# Tuning a minibinder against a Bordetella avium SrfA family protein

The starting design is a helical minibinder of 68 residues that rests its first and third helices against a SrfA family protein from Bordetella avium. All structures and outcomes here are computed predictions, with no experiment behind them.

Target sequence, possibly a single domain: MSGVKLRSEKIDLYEALGERGQPVYLAASQILSTLKRRRPDLASHFAIPQASADGSLIDWYAPEAGPVVPWSAATQNERTAATARLDEVRQQIQDLRASLEEGSTSLFAQLLPWITQHPDNSHIYLVNGKPVITFWGFVSAGASRDHTPLNSLSAAPSSPAAPSAPGSPPEI

Starting binder: SNYLSFLLAVELAEDEVERLGPGILDDGTARRQLRELARAIAPLSPEEQQEAVEEFIDELRAARRAAQ

The predicted pose of the binder on its target:
């Protein structure tokens, strides 16, 4: 199912995003399973996380086997194509959310704005030439002023990040 | 454990019963099966919850194919 390990990093370097007082990465298996059932083409752009037993580290696996190129080793043409593809993925995730919320409340839809968030581009890998995001559902510690994982959402009180009250609106 | 994973697993199962259940499950049977699934997966890890829900959905799909 999964490909090679793309990266491994300490979770405390980041701020986790979430809902209902819980970070999305702790529910990643179910989030990715649900996304794959509805949009397997979109799901292929998200790395599979595996937290260590003590929760201090997350390993991130490619969603499929194949050649891997880190962002720093990608050519300019590859980076341009990957950026364009990720913009499409973000738009289609927004469209999926809108579709799911037409007739009823959906917890999955409420999480979709957070799964497209990630730290800087060094967290993107090309797997079989397609961009794959690691540390999705996170932002870098210290970048939280432009994101409101704890303050605007009031849904993620368990994040280790020290919240400032940034003004980003709820995604719901 | 992970409450968010549990809620998402139940939501997915409910959605798939609504999508696939007509013609193979009546409403009472569907509600009972969802309640039994929720009870069974509540103590499981997130990965086990995901696997159990996938198995439940696969059985539902197989039943629908057999009815077609």
């Amino acid at each position: 199912m999964s490909g090679v390990k793309l990266r491994s990093e300490k979770i405390d370097l980041y701020e986790a995003l979430g809902e209902r007082g819980q970070p999305v990465y702790l529910a990643a298996s179910q989030i990715l399973s649900t996304l794959k059932r509805r949009r397997p083409d979109l799901a292929s752009h998200f790395a599979i996380p595996q937290a260590s037993a003590d929760g201090s580290l997350i390993d991130w696996y490619a969603p499929e086997a194949g050649p891997v190129v880190p962002w720093s080793a990608a050519t300019q043409n590859e980076r341009t194509a990957a950026t364009a593809r990720l913009d499409e993925v973000r738009q289609q995730i927004q469209d999926l959310r809108a579709s799911l919320e037409e007739g009823s409340t959906s917890l999955f839809a409420q999480l979709l704005p957070w799964i497209t968030q990630h730290p800087d581009n060094s967290h993107i890998y090309l797997v079989n030439g397609k961009p794959v995001i690691t540390f999705w559902g996170f932002v870098s510690a210290g970048a939280s002023r432009d994101h409101t994982p704890l303050n605007s959402l009031s849904a993620a009180p368990s994040s280790p990040a020290a919240p400032s009250a940034p003004g980003s609106p709820p995604e719901i | 454990s992970n409450y968010l994973s549990f809620l998402l697993a139940v939501e997915l199962a409910e959605d798939e019963v609504e999508r696939l259940g007509p013609g193979i499950l009546d409403d009472g049977t569907a509600r009972r099966q969802l309640r039994e699934l929720a009870r069974a997966i509540a103590p499981l890890s997130p990965e086990e919850q995901q696997e159990a829900v996938e198995e439940f959905i696969d059985e539902l799909r197989a039943a629908r194919r057999a009815a077609q």

On binder helix 1, L4 and L8 share a hydrophobic patch around target L107 and L111. Binder E11 hydrogen-bonds to the backbone of target L107 and F108, while D15 pairs with target R38. On helix 3, Q50 lies against target S29, Q30 and S33, and E54 and D58 form salt bridges with target R37.

Each design is compared with the parent sequence, meaning the best one so far. Changes always refer to binder residues.

1. Q: What does S5→A/L12→I do, given that S5 rests on target A27 and L12 on target R37? A: The pair is predicted to be beneficial and gives the new parent sequence. A5 keeps the same partner, I12 meets target Q30, and that glutamine trades contact with binder A9 for a hydrogen bond to the P46 backbone. Alanine may suit its nonpolar neighbour better than serine, though neither change is tested alone.

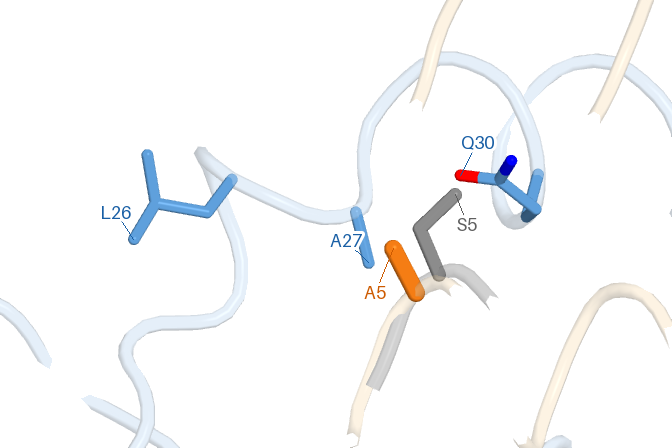
S5→A beside target L26, A27 and Q30, with the old side chain gray, the new one orange and target residues blue. The close-ups each come from a single predicted structure, whose polar contacts are dashed; a bond that most other predictions lack is treated as absent in the text.

2. Q: Binder S1 and A9 graze target Q22 and Q30 respectively, and R61 sits near the similarly charged target R37. How does S1→A/A9→M/R61→K fare? A: It is predicted to be deleterious. A1 gains a backbone hydrogen bond to target Q22, M9 lies against target Q30, and K61 has no steady partner. However, binder Q50 loses its contact with target Q30 and its hydrogen bond to S33, which may outweigh those gains.

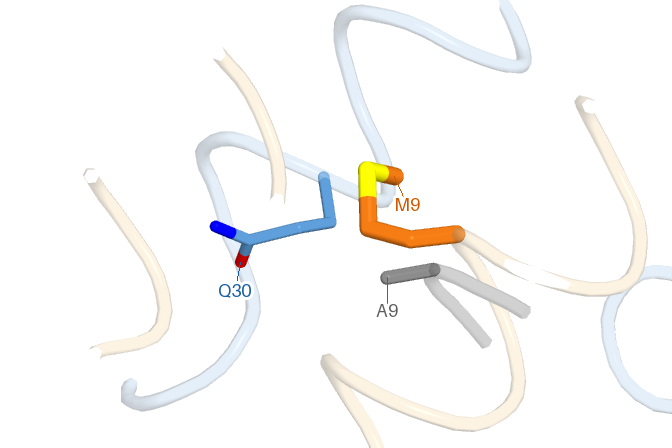
A9→M next to target Q30.

3. Q: What about Y3→W/I12→A/P46→G, where Y3 skims target Q22 and both I12 and the P46 backbone engage target Q30? A: The set is predicted to be neutral, so the parent sequence stays. W3 spreads over target R20 and Q22, A12 makes only faint contact, and G46 preserves the backbone hydrogen bond. Gains and losses may cancel.

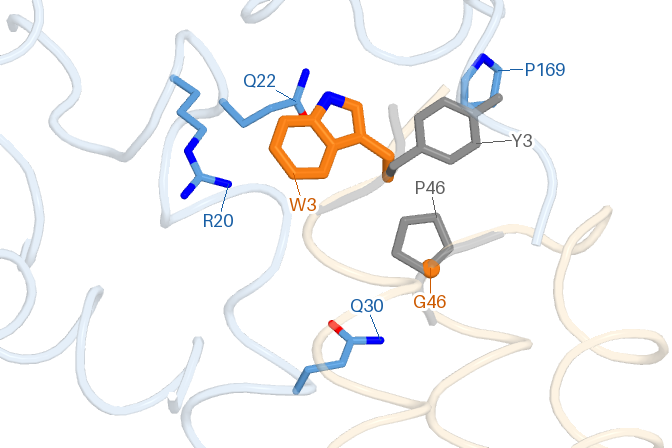
Y3→W and P46→G near target R20, Q22 and Q30, with the old binder laid onto the new pose.

4. Q: Binder L4 nestles among target Q22, A27, L107 and L111, while E11 hydrogen-bonds to target S106 and the L107 and F108 backbone. What follows from L4→M/E11→R? A: This is predicted to be strongly deleterious, and no reliable bound arrangement emerges. Backbone NH groups at the start of a helix welcome a carboxylate, so arginine is probably a poor match, although methionine may contribute too.

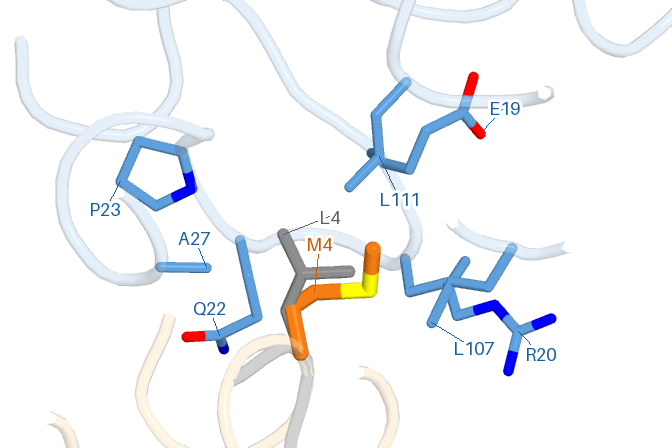
L4→M among target Q22, A27, L107 and L111, with the variant laid onto the earlier pose.

5. Q: How about N2→D/E11→D/Q50→H? N2 hydrogen-bonds to target Q22, E11 to the target backbone, and Q50 to target S33. A: The combination is predicted to be strongly deleterious, leaving the binder's placement uncertain. Aspartate keeps the charge at position 11 but may be too short to reach the backbone. The other changes could also be responsible.

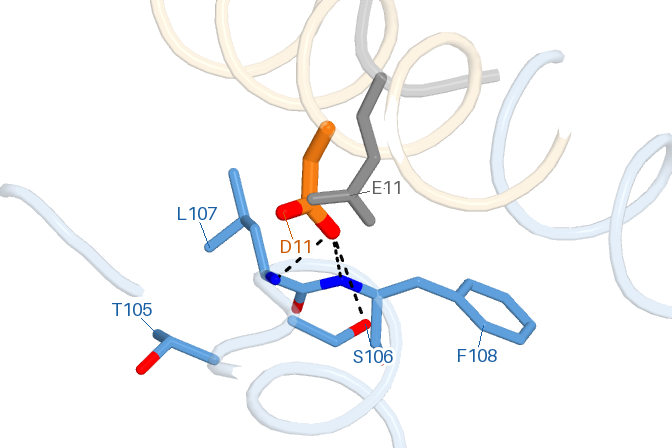
E11→D beside target T105, S106, L107 and F108.

6. Q: Binder A5 sits on target A27, the P46 backbone bonds to target Q30, and E47 brushes target S29. What does A5→Q/P46→K/E47→S bring? A: It is predicted to be highly deleterious, with no dependable model of the complex. Glutamine might crowd the space alanine occupies, but there are no contacts to confirm this.

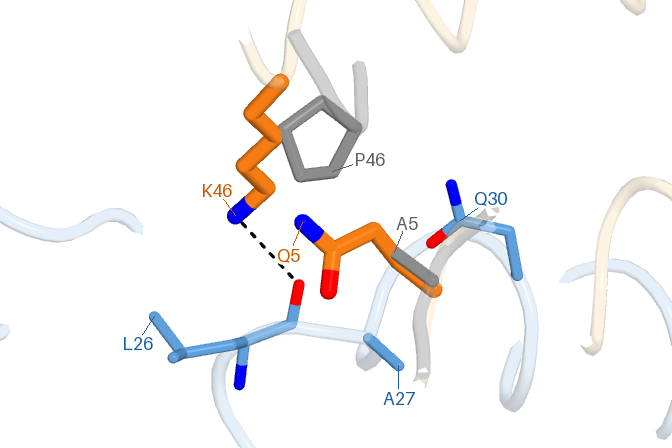
A5→Q and P46→K with target L26, A27 and Q30.

7. Q: What happens with E11→Q/Q50→K/I57→V? E11 caps the target helix at L107, Q50 lies across target S29, Q30 and S33, and I57 just reaches target R37. A: These changes are predicted to be strongly deleterious, and the binder cannot be placed with confidence. Glutamine has glutamate's length without its charge, which may weaken the cap, and lysine may fit poorly at position 50.

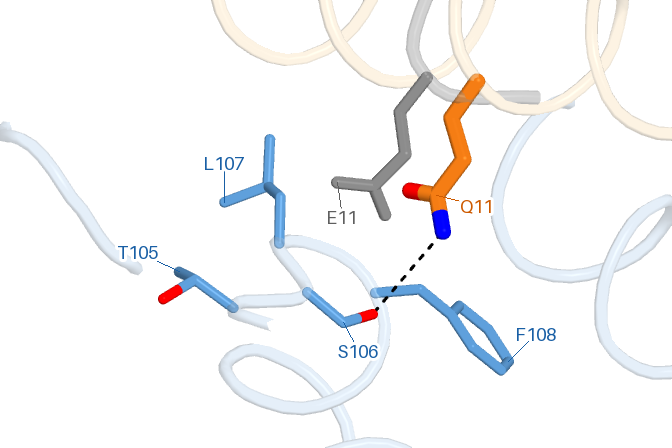
E11→Q facing target S106, L107 and F108.

8. Q: Binder N2 hydrogen-bonds to target Q22, E47 brushes target S29, and R61 lies close to target R37. Where does N2→P/E47→F/R61→N lead? A: The trio is predicted to be beneficial and is carried forward as the parent sequence. P2 and F47 touch the target only lightly, N61 makes no steady contact, and the L4 backbone gains a hydrogen bond to target Q22. Proline may steady the start of helix 1, and asparagine may relieve charge repulsion, but the credit cannot be divided.

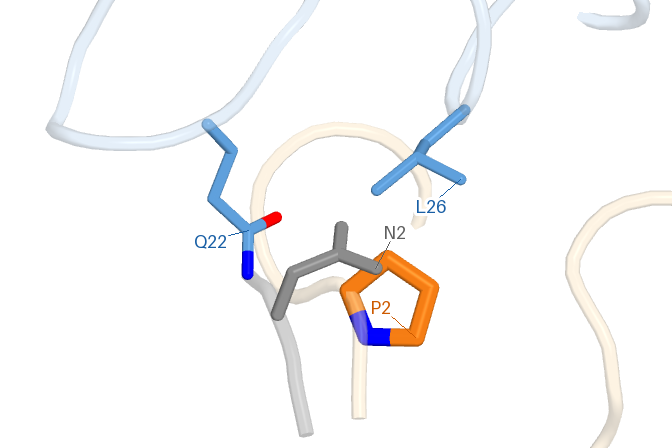
N2→P near target Q22 and L26.

9. Q: What is the effect of Y3→E/L7→N, when Y3 meets target Q22 through packing and a backbone hydrogen bond, and L7 skims target R20 and L107? A: The effect is predicted to be neutral, and the changes are not kept. E3 retains the backbone bond and N7 remains at the fringe, suggesting that neither original side chain carries much of the interface.

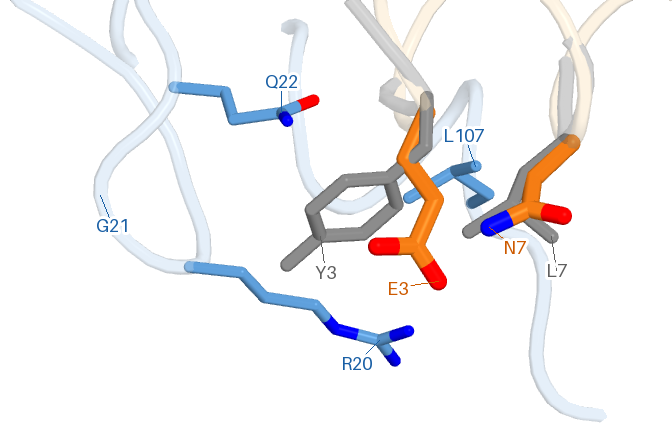
Y3→E and L7→N with target R20, Q22 and L107.

10. Q: With P2 lightly touching target Q22 and L26, and A5 against target A27, how does P2→D/A5→Y do? A: It is predicted to be strongly deleterious. Y5 reaches target Q22, L26 and A27 and hydrogen-bonds to the target P23 backbone. Meanwhile, binder L4 loses its backbone bond to target Q22 and its packing against A27 and L111. The large ring seems to make its contacts at its neighbour's expense, though losing proline may also matter.

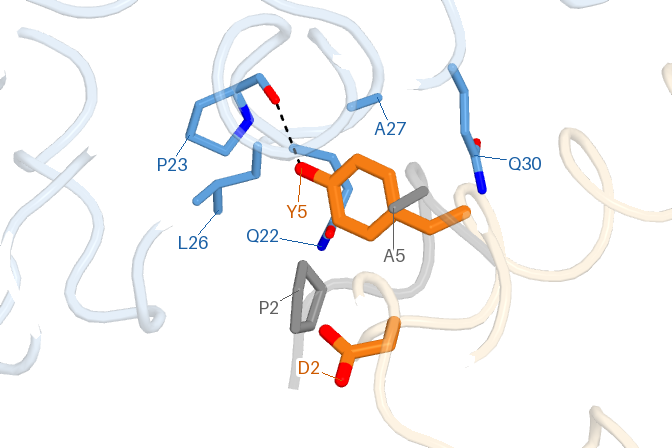
A5→Y and P2→D around target Q22, P23, L26 and A27.

11. Q: Binder E11 holds the target backbone, D15 pairs with target R38, and E16 grazes target R37. What comes of E11→M/D15→E/E16→V? A: The result is predicted to be highly deleterious, without a trustworthy bound structure. Methionine cannot reproduce the carboxylate's hydrogen bonds, a plausible cause that the accompanying changes leave unproven.

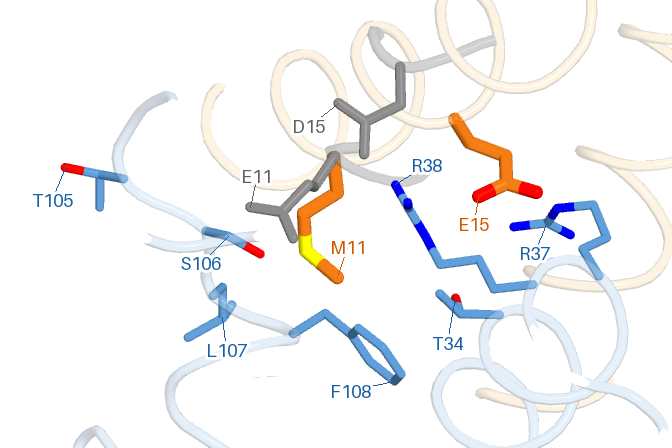
E11→M and D15→E near target R37, R38, L107 and F108, with the variant laid onto the earlier pose.

12. Q: What does Y3→E/A5→L/P46→I do to positions that contact target Q22, A27 and Q30, respectively? A: It is predicted to be strongly deleterious. E3 loses the backbone bond, L5 shifts to target Q30, and I46 meets target S33. Although binder E16 gains a salt bridge with target R37, L8 leaves target I31 and Q50 stops packing against target S29 and Q30. Since E3 is tolerated in design 9, added bulk at 5 or 46 is the likelier cause.

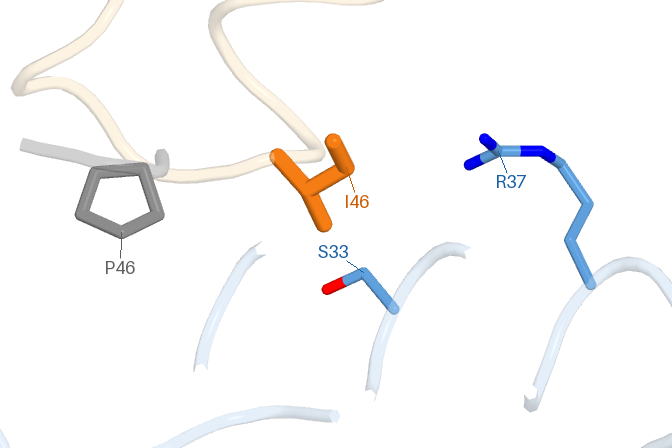
P46→I beside target S33 and R37, with the old binder laid onto the new pose.

13. Q: How does A5→H/P46→F/I57→V compare, given that A5 touches target A27, P46 bonds to target Q30, and I57 skims target R37? A: This design is predicted to be strongly deleterious and has no well-defined position on the target. Rings at 5 and 46 may be too large to fit, though no contacts are available to show it.

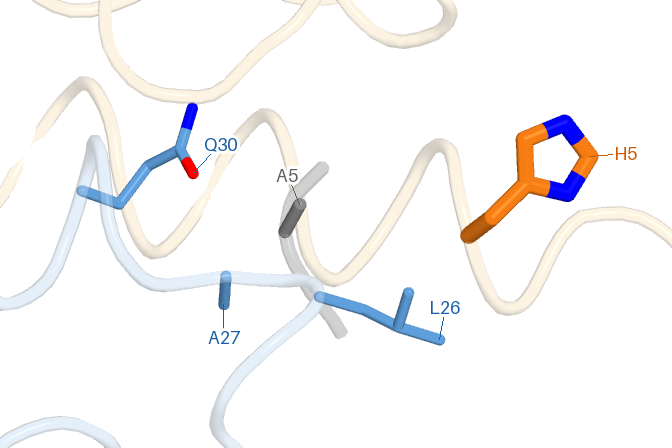
A5→H by target L26, A27 and Q30, with the variant laid onto the earlier pose.

14. Q: Binder L4 fills the space between target Q22, A27, L107 and L111, and I12 leans on target Q30. What about L4→F/I12→M? A: The pair is predicted to be highly deleterious. F4 reaches target E19 and R20 but gives up A27 and the backbone bond to Q22. M12 moves to target T34, and binder E54 loses its salt bridge with target R37. That distant loss suggests that the new side chains shift the whole binder.

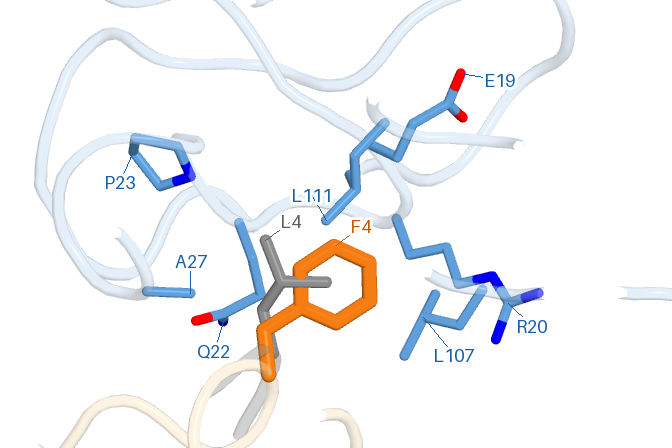
L4→F among target E19, R20, Q22, A27, L107 and L111.

15. Q: What follows from L8→I/F47→L, where L8 contacts target Q30, I31, L107 and F108, and F47 brushes target S29? A: Conservative as it looks, this is predicted to be strongly deleterious. I8 picks up target L111 but loses I31 and F108, while L47 stays peripheral. Isoleucine branches closer to the backbone and probably fills this pocket less well, although the change is not isolated.

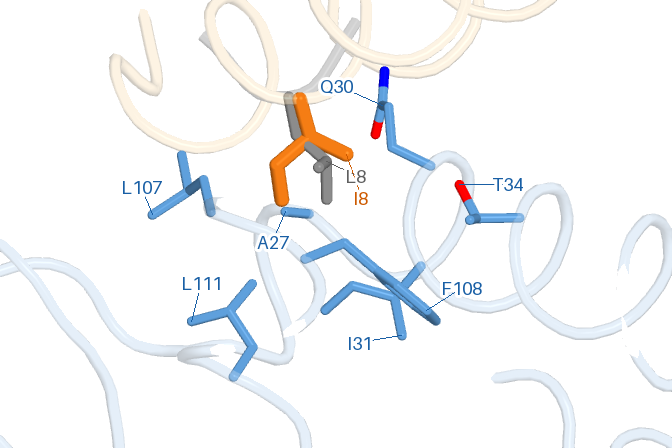
L8→I with target Q30, I31, L107, F108 and L111.

16. Q: Binder F47 and Q49 make only glancing contact with target S29 and Q30. How does F47→W/Q49→E turn out? A: It is predicted to be strongly deleterious, and no convincing complex forms in the model. The light contacts at these positions do not explain so large an effect.

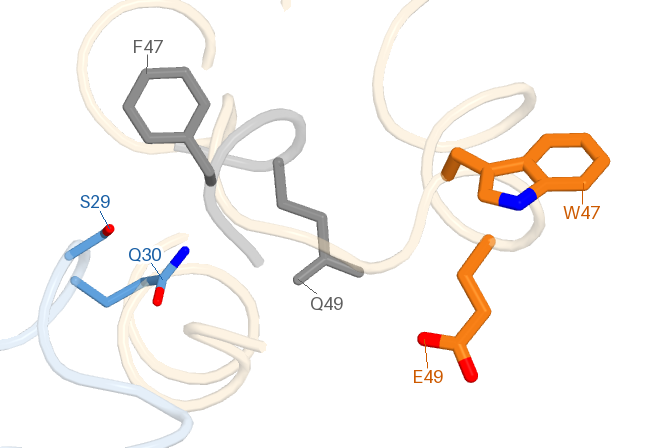
Q49→E and F47→W near target S29 and Q30, with the variant laid onto the earlier pose.

17. Q: With E11 bonded to the backbone of target L107 and F108, and E16 grazing target R37, what does E11→G/E16→F do? A: The changes are predicted to be strongly deleterious, leaving the bound arrangement unresolved. Glycine has no side chain to cap the target helix, a likely cost whatever phenylalanine contributes.

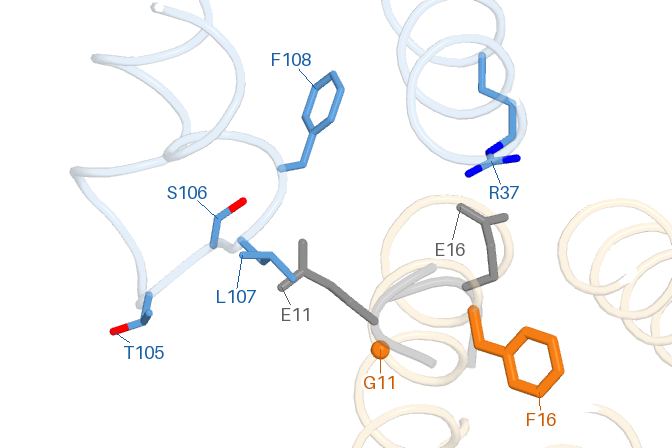
E11→G and E16→F with target R37, S106, L107 and F108, with the variant laid onto the earlier pose.

The best overall is design 8, which carries N2→P/S5→A/L12→I/E47→F/R61→N. Its interface is modelled with confidence and predicted to be far better than the starting one.

Final binder: SPYLAFLLAVEIAEDEVERLGPGILDDGTARRQLRELARAIAPLSPFEQQEAVEEFIDELNAARRAAQ

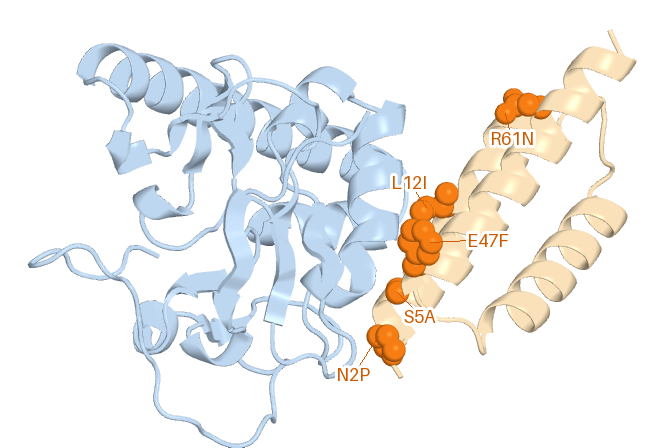
The final complex, with the target pale blue, the binder pale orange and side chains that differ from the start as orange spheres.

For this target, the predictions favor leucines at binder positions 4 and 8 against the hydrophobic patch, and glutamate at 11 to cap the target helix at L107 and F108. They also favor a small residue, alanine, at 5. Around that core, binder I12, the P46 backbone and Q50 engage target Q30, while D15 and E54 offer negative charges to target R38 and R37. An uncharged residue at binder position 61 may help, and positions 3 and 7 appear tolerant.

The predictions argue against bulk at binder position 5, reshaping either leucine, and replacing E11 or Q50, with the caveat that each of these comes bundled with other changes. New contacts appear to be a poor trade when they displace that core.